Biochemist: The target is acyl carrier protein from Campylobacter.

Target sequence: MNKKEFLNALEEILNVPQNSLNENDKLDDFEEWDSIAYLEITVLFSKEFSIDVKPEEIKLSSTVKDLLGVCKLC

Starting binder: SSRLARTFADFAEFMAEKTGNEEFYEFAEEIQNNPMSDEELMERMVDFLEEVIPNDGGLSDEEKELIDLVFEAYEKFKKKKEKKKKKNQ

In silico complex, binder last:
Amino acid sequence: MNKKEFLNALEEILNVPQNSLNENDKLDDFEEWDSIAYLEITVLFSKEFSIDVKPEEIKLSSTVKDLLGVCKLC
Amino acid sequence: SSRLARTFADFAEFMAEKTGNEEFYEFAEEIQNNPMSDEELMERMVDFLEEVIPNDGGLSDEEKELIDLVFEAYEKFKKKKEKKKKKNQ
């Protein structure tokens, strides 16, 4: 999964328009940034990147760029 | 509701693959084939998890962390429902 594909998946999870996310966007600004999003992202990281990260690490991400760093797409 | 249904279906399919428990696949199929409100989905998921989780805790730490996220979402959903009742005055 490449960076564009990941951002598109994240836009769906956050219920925002395609191509609307920027790396410096703060995740806490999105209403859909909650336990449901953490769950979906954890499953996504395992299935698409073979990365088993703890939901706590996802919850602590501040920006879209931080999530890209977890899956090494920065 | 479709966001929650998709997330819970993805979670259930993932848990089925991780645990080998086919009841998770059956749950994923149930929610995909039977449209439900977010309230109905939350209640059905919590009931399902309470039925299939072994009492002796045979789940991995990773599986338990994901289940914890479901219960956190349920508690937030209940609090939101309570606040909505108070504002109906």

Structural biologist: All the structures and binding outcomes here are computed, and none is measured.

Biochemist: The first round is E62F, in the binder's fourth helix, where the glutamate sits near target D52. Which way does predicted affinity move?

Structural biologist: Upward, so E62F enters the running best. The phenylalanine rests against target T42 and D52. Removing the repulsion between two acids probably helps, and the ring may add useful packing.

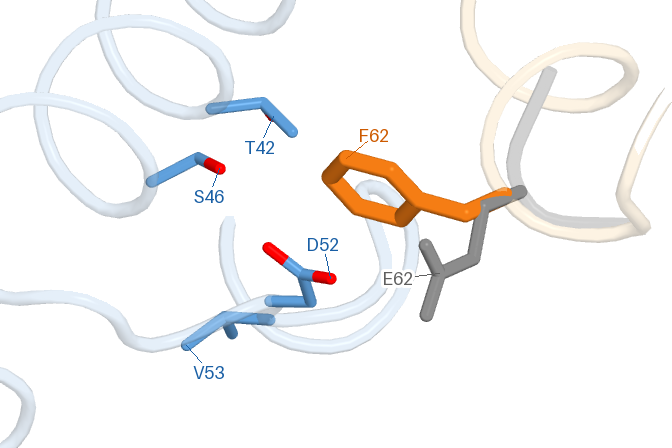
E62F beside target T42, S46 and D52, with the old side chain gray, the new one orange and target residues blue. Only one of the repeated predictions is pictured each time, with dashes for its possible hydrogen bonds; the text follows the consensus of the predictions, so the two can differ.

Biochemist: Next is T7A/F14L, in the first helix. T7 touches target I36 and L39 and hydrogen-bonds to E40, while F14 lies against target V43, S46 and K47. The effect on modelled binding?

Structural biologist: It improves, and both mutations stay. A7 touches only target E40, and L14 keeps the same neighbours. Salt bridges appear from binder R6, E13 and K18 to target E40, K47 and D52, respectively. Smaller side chains may let the helix settle, though neither mutation can be credited alone.

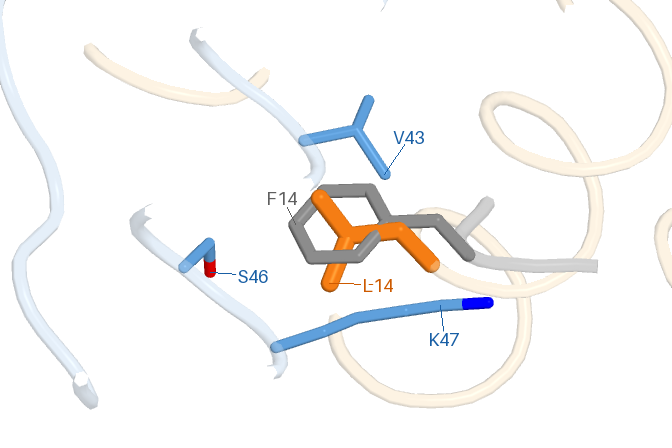
F14L with target V43, S46 and K47.

Biochemist: E65 rests on target P55. Does E65Q improve predicted binding?

Structural biologist: No, it's roughly neutral, so E65 stays. Glutamine makes the same contact, suggesting the charge matters little.

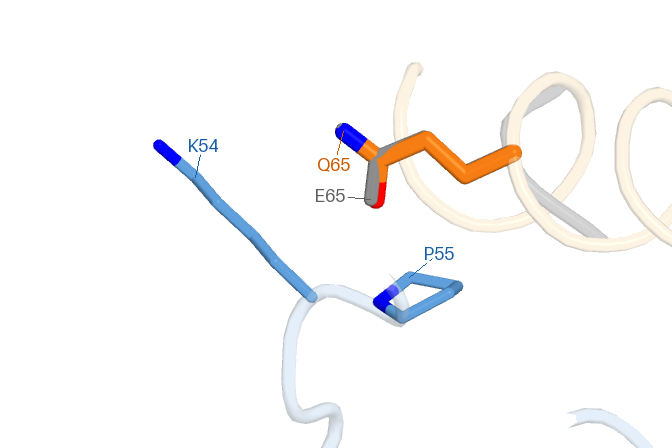
E65Q with target K54 and P55.

Biochemist: Now R6K/D10E/F62I/L66F. R6 pairs with target E12 and E40, and D10 sits near that same E40. F62 covers target T42, S46 and D52, and L66 touches T42. Where does computed affinity go?

Structural biologist: Sharply down, and the set is dropped. K6 keeps only the bridge to target E12, and E10 still faces a like charge. I62 leaves target T42 and S46, while F66 touches T42 and P55. The shorter cation or a crowding ring at 66 could be responsible, but neither is isolated.

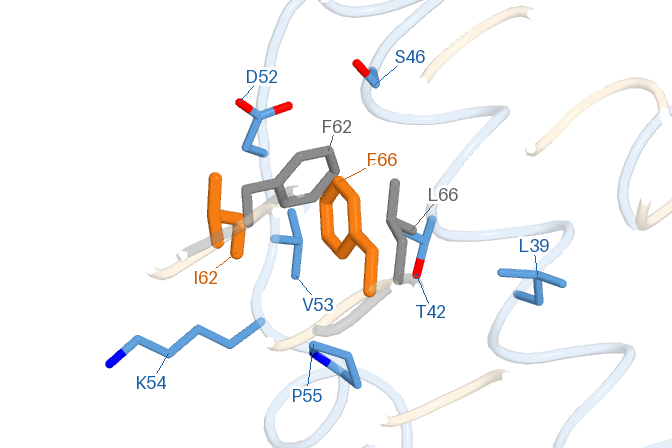
F62I/L66F with target T42, S46, D52 and P55.

Biochemist: Briefly, E65M, at the contact with target P55, and predicted binding?

Structural biologist: No real effect, so it isn't kept. Methionine also reaches target K54, while binder R6 loses target E12.

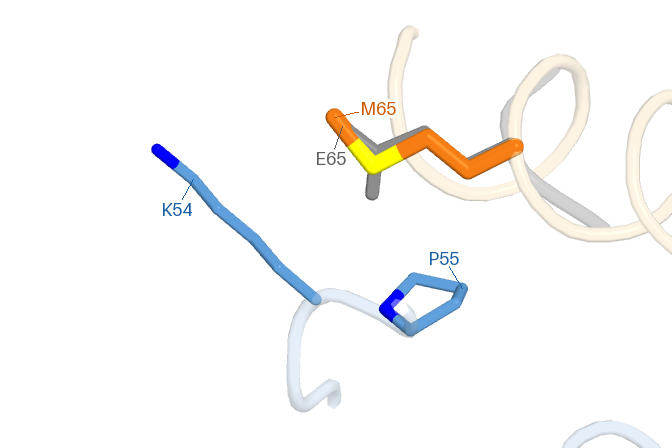
E65M with target K54 and P55.

Biochemist: Take E17P/L69W/E72K/A73Y. E17 grazes target K47, and L69 lies on target Y38, L39 and P55. E72 hydrogen-bonds to target S35 and pairs with K59, and A73 brushes target S35 and I36. Is binding predicted to improve?

Structural biologist: No, it's about level, and the running best stands. P17 has no lasting contact. W69 trades target Y38 for S35 and E56, Y73 meets target S35, and K72 loses the salt bridge. New packing may offset the lost polar contacts.

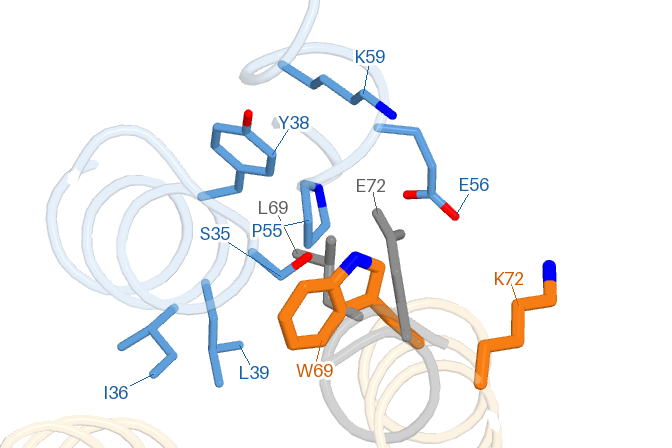
L69W/E72K with target S35, Y38, L39, E56 and K59.

Biochemist: D61 has no steady contact with the target. Which way does D61E move modelled affinity?

Structural biologist: Nowhere, so D61 stays. The longer acid makes no steady contact either.

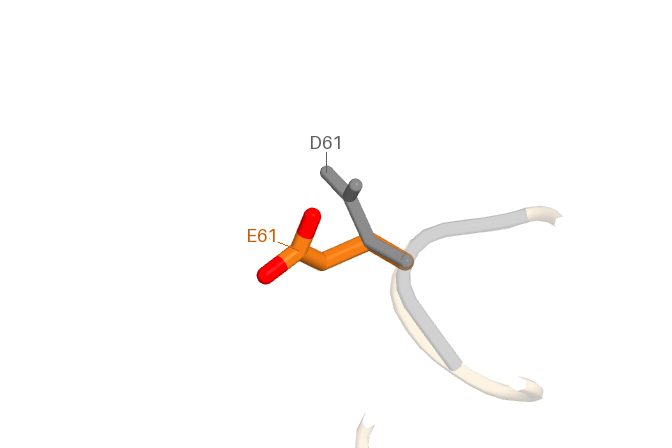
D61E, with no target residue near enough to draw.

Biochemist: Then A9L/D10R/A16G/E43D. D10 is near target E40, and the others have no lasting target contact. What happens to predicted binding?

Structural biologist: It improves, and all four join the running best. R10 forms salt bridges with target E12 and E40, though binder R6 gives up its bridge to E12. The other three remain out of contact. Turning repulsion into attraction is the likeliest cause, but D10R isn't tested alone.

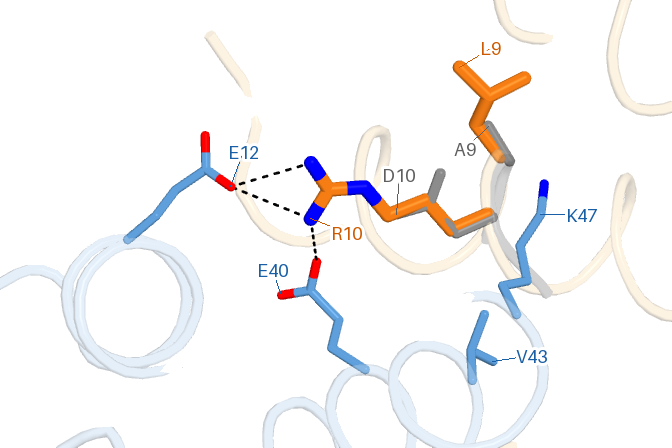
D10R/A9L with target E12 and E40.

Biochemist: Consider R3Q/L4K/F62N/L66I. R3 pairs with target D34, hydrogen-bonds to the E32 backbone and, like L4, touches target I36. F62 and L66 share target T42. Does computed binding improve?

Structural biologist: No, it worsens, and these are discarded. Q3 bonds to the backbone of target I13 instead, and N62 leaves target T42 and S46. K4 and I66 keep their predecessors' partners. Losing the arginine's network may hurt, as may a charge against hydrophobic target I36.

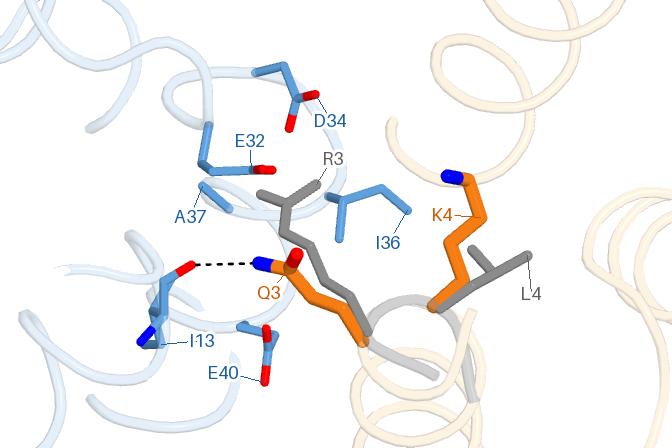
R3Q/L4K with target I13, E32, D34 and I36.

Biochemist: Next, R10Q/F11Y/E17R/E72K. R10 bridges target E12 and E40, F11 rests on target L39, E17 skims target K47, and E72 pairs with target K59. Where does predicted affinity head?

Structural biologist: Downward, so none is kept. Q10 merely touches target V43, Y11 stays on target L39, R17 has no steady partner, and K72 pairs with target E56. I suspect the lost arginine bridges, although the other mutations could contribute.

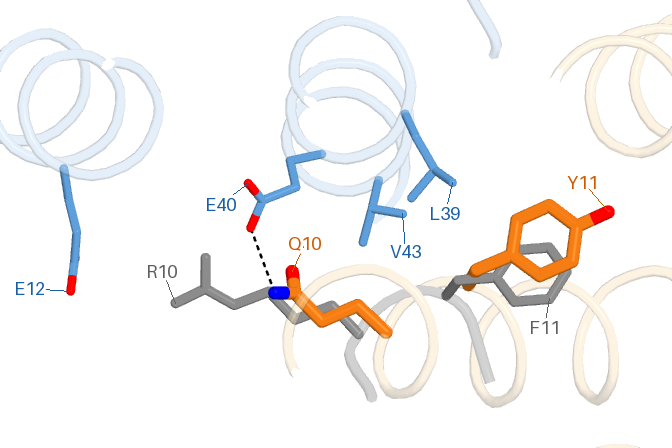
R10Q/F11Y with target E12, L39, E40 and V43.

Biochemist: F62Y/E72L alters the ring on target T42, S46 and D52, and the acid paired with target K59. And modelled binding?

Structural biologist: Essentially unchanged, so neither is adopted. Y62 exchanges target S46 for V53, and L72 only brushes target S35. The bridge to target K59 may be dispensable.

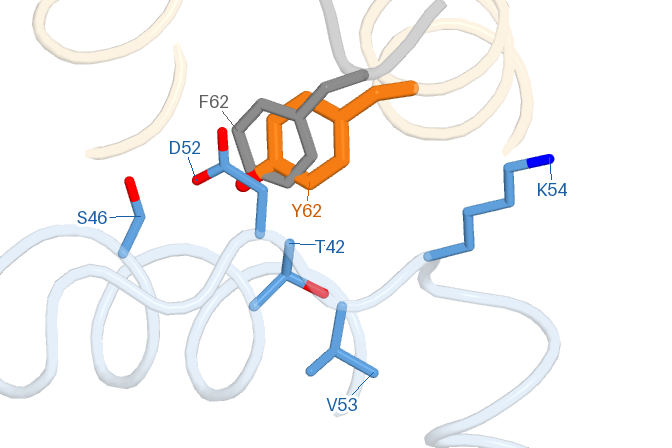
F62Y with target T42, S46, D52 and V53.

Biochemist: K18 hydrogen-bonds to target S46 and pairs with D52, and E65 touches target P55. Does K18R/E65K help predicted binding?

Structural biologist: No, it's roughly neutral, and the running best holds. Both replacements keep those contacts, so either cation seems to serve at 18.

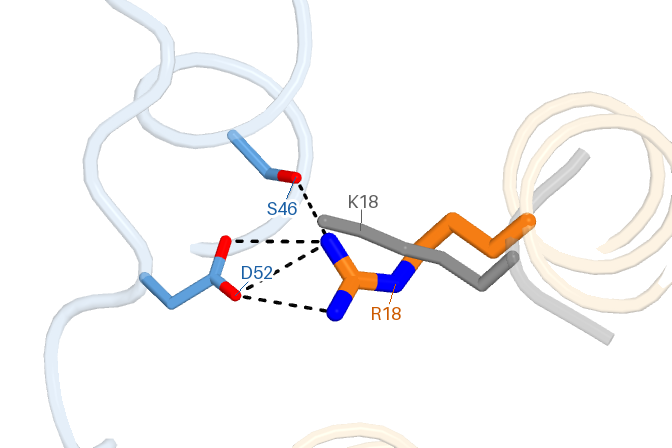
K18R with target S46 and D52.

Biochemist: K18Y/E72D changes the binder's partners for target D52 and K59. Which way does computed affinity go?

Structural biologist: It stays put, and the pair is left out. Both salt bridges go, but Y18 lies against target D52 and hydrogen-bonds to it, perhaps compensating. D72 just grazes target S35.

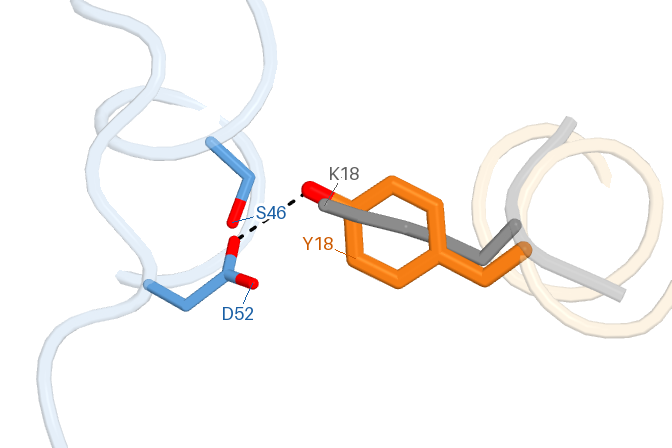
K18Y with target S46 and D52.

Biochemist: E65Q comes up on the present running best, where E65 still touches target P55. The predicted effect?

Structural biologist: None to speak of, so it isn't kept. Glutamine again preserves the contact.

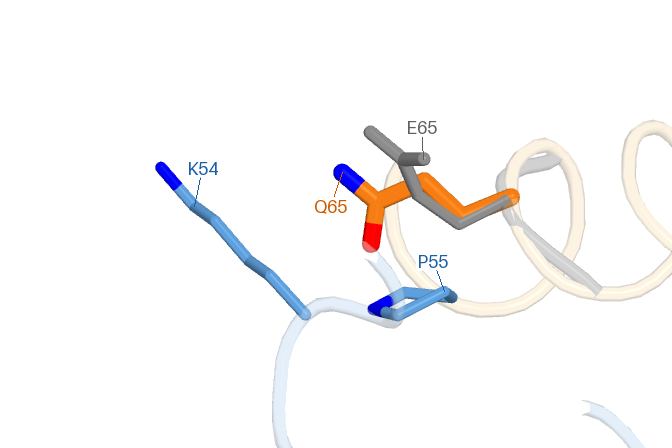
E65Q beside target K54 and P55.

Biochemist: Does E65I, a branched side chain at that contact, improve modelled binding?

Structural biologist: No, it's about even, and E65 remains. Isoleucine also rests on target P55, with no apparent reward for being hydrophobic.

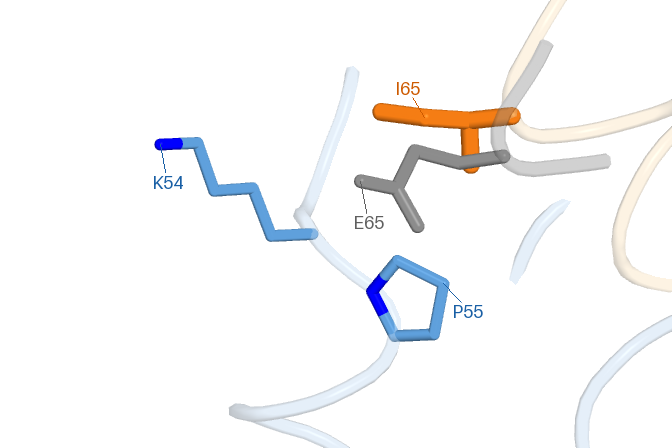
E65I with target K54 and P55.

Biochemist: R3F/R10Y replaces the arginines paired with target D34 and with target E12 and E40. Where does predicted affinity move?

Structural biologist: Down, so the arginines stay. F3 shifts to target N15, and Y10 only skims target E40 and V43. Uncharged rings cannot form salt bridges, which probably explains the loss, though each position's share is unknown.

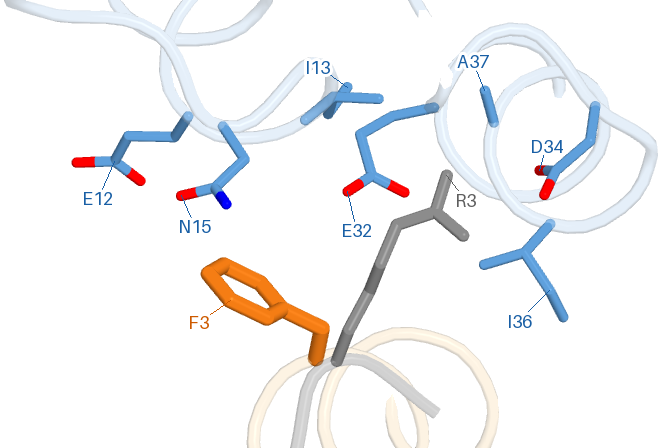
R3F with target N15, E32, D34 and I36.

Biochemist: Briefly, E65L, again at target P55, and computed binding?

Structural biologist: Little difference, and it is set aside. Leucine adds contact with target K54, as methionine does, without evident benefit.

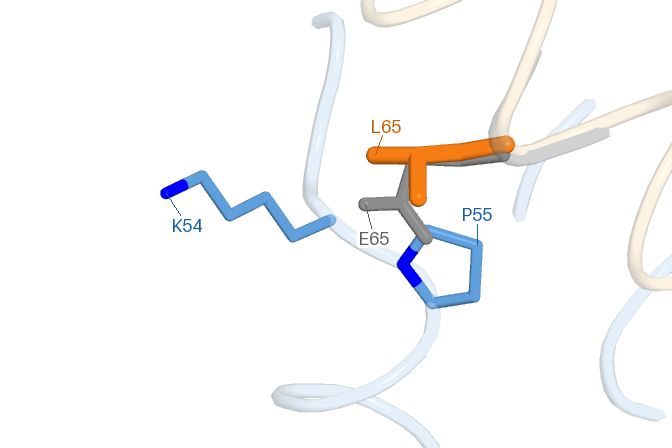
E65L with target K54 and P55.

Biochemist: V70 sits against target L39. Does V70H improve predicted binding?

Structural biologist: No, it weakens it, so valine stays. Histidine still touches target L39, but binder E72 loses target K59 and binder A73 loses target I36. A larger, polar ring probably fits this hydrophobic spot poorly and disturbs its neighbours.

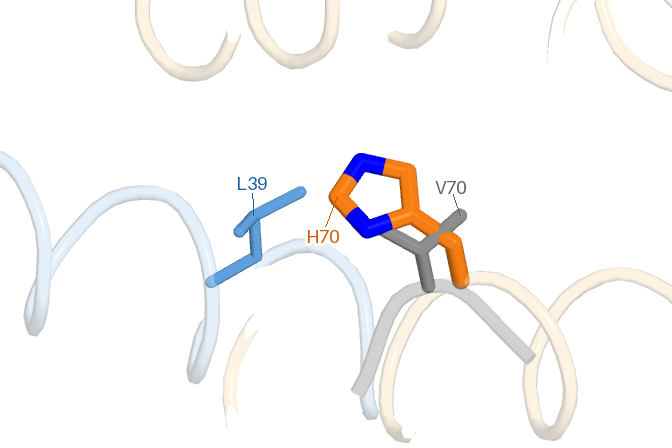
V70H with target L39.

Biochemist: Now E17W/F62S. E17 grazes target K47, and F62 covers target T42, S46 and D52. Which way does modelled affinity move?

Structural biologist: Hardly at all, so neither is kept. W17 finds no steady partner, and S62 touches only target D52. This hints that removing the acid at 62 matters more than adding a ring.

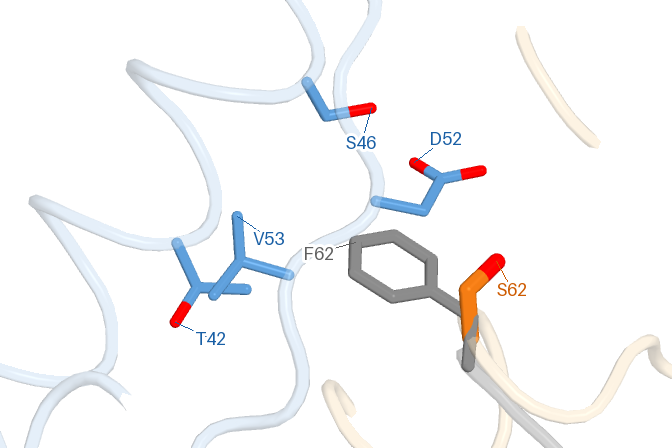
F62S with target T42, S46 and D52.

Biochemist: Which design is best overall?

Structural biologist: The one carrying T7A/A9L/D10R/F14L/A16G/E43D/E62F. It is predicted to bind far better than the start, with a confidently modelled interface.

Final binder: SSRLARAFLRFAELMGEKTGNEEFYEFAEEIQNNPMSDEELMDRMVDFLEEVIPNDGGLSDFEKELIDLVFEAYEKFKKKKEKKKKKNQ

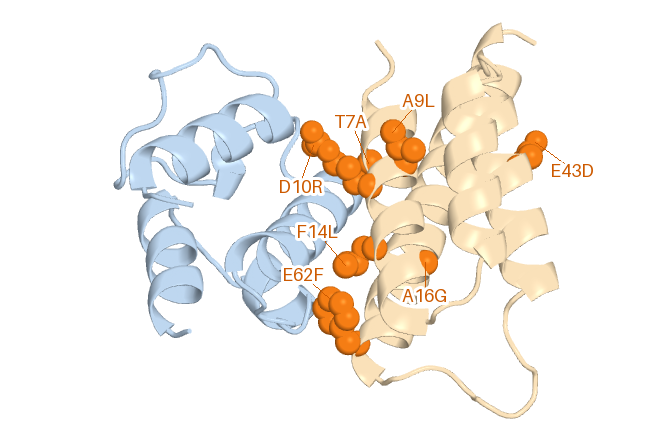
The final complex, with the target pale blue, the binder pale orange and side chains that differ from the start as orange spheres.

Biochemist: What does this target want from a binder?

Structural biologist: The predictions favor a hydrophobic core flanked by positive charge, carried on the first and fourth helices. Binder R3 meets target E32 and D34, while R6 and R10 serve the acidic patch of target E12 and E40. Every round replacing one of these arginines fares worse, though always alongside other mutations.

In the core, binder L4 and A73 cover target I36, and F8, F11, L69 and V70 surround target L39. Binder A7 and L14 are compact choices along the first helix, and L66 sits on target T42. Opposite target D52, the models favor an uncharged residue at 62 and accept lysine, arginine or tyrosine at 18. Position 65 tolerates everything tried, and the salt bridge from 72 looks optional.

They argue against acids at binder positions 10 and 62 and histidine at 70 and, less certainly, against replacing L66.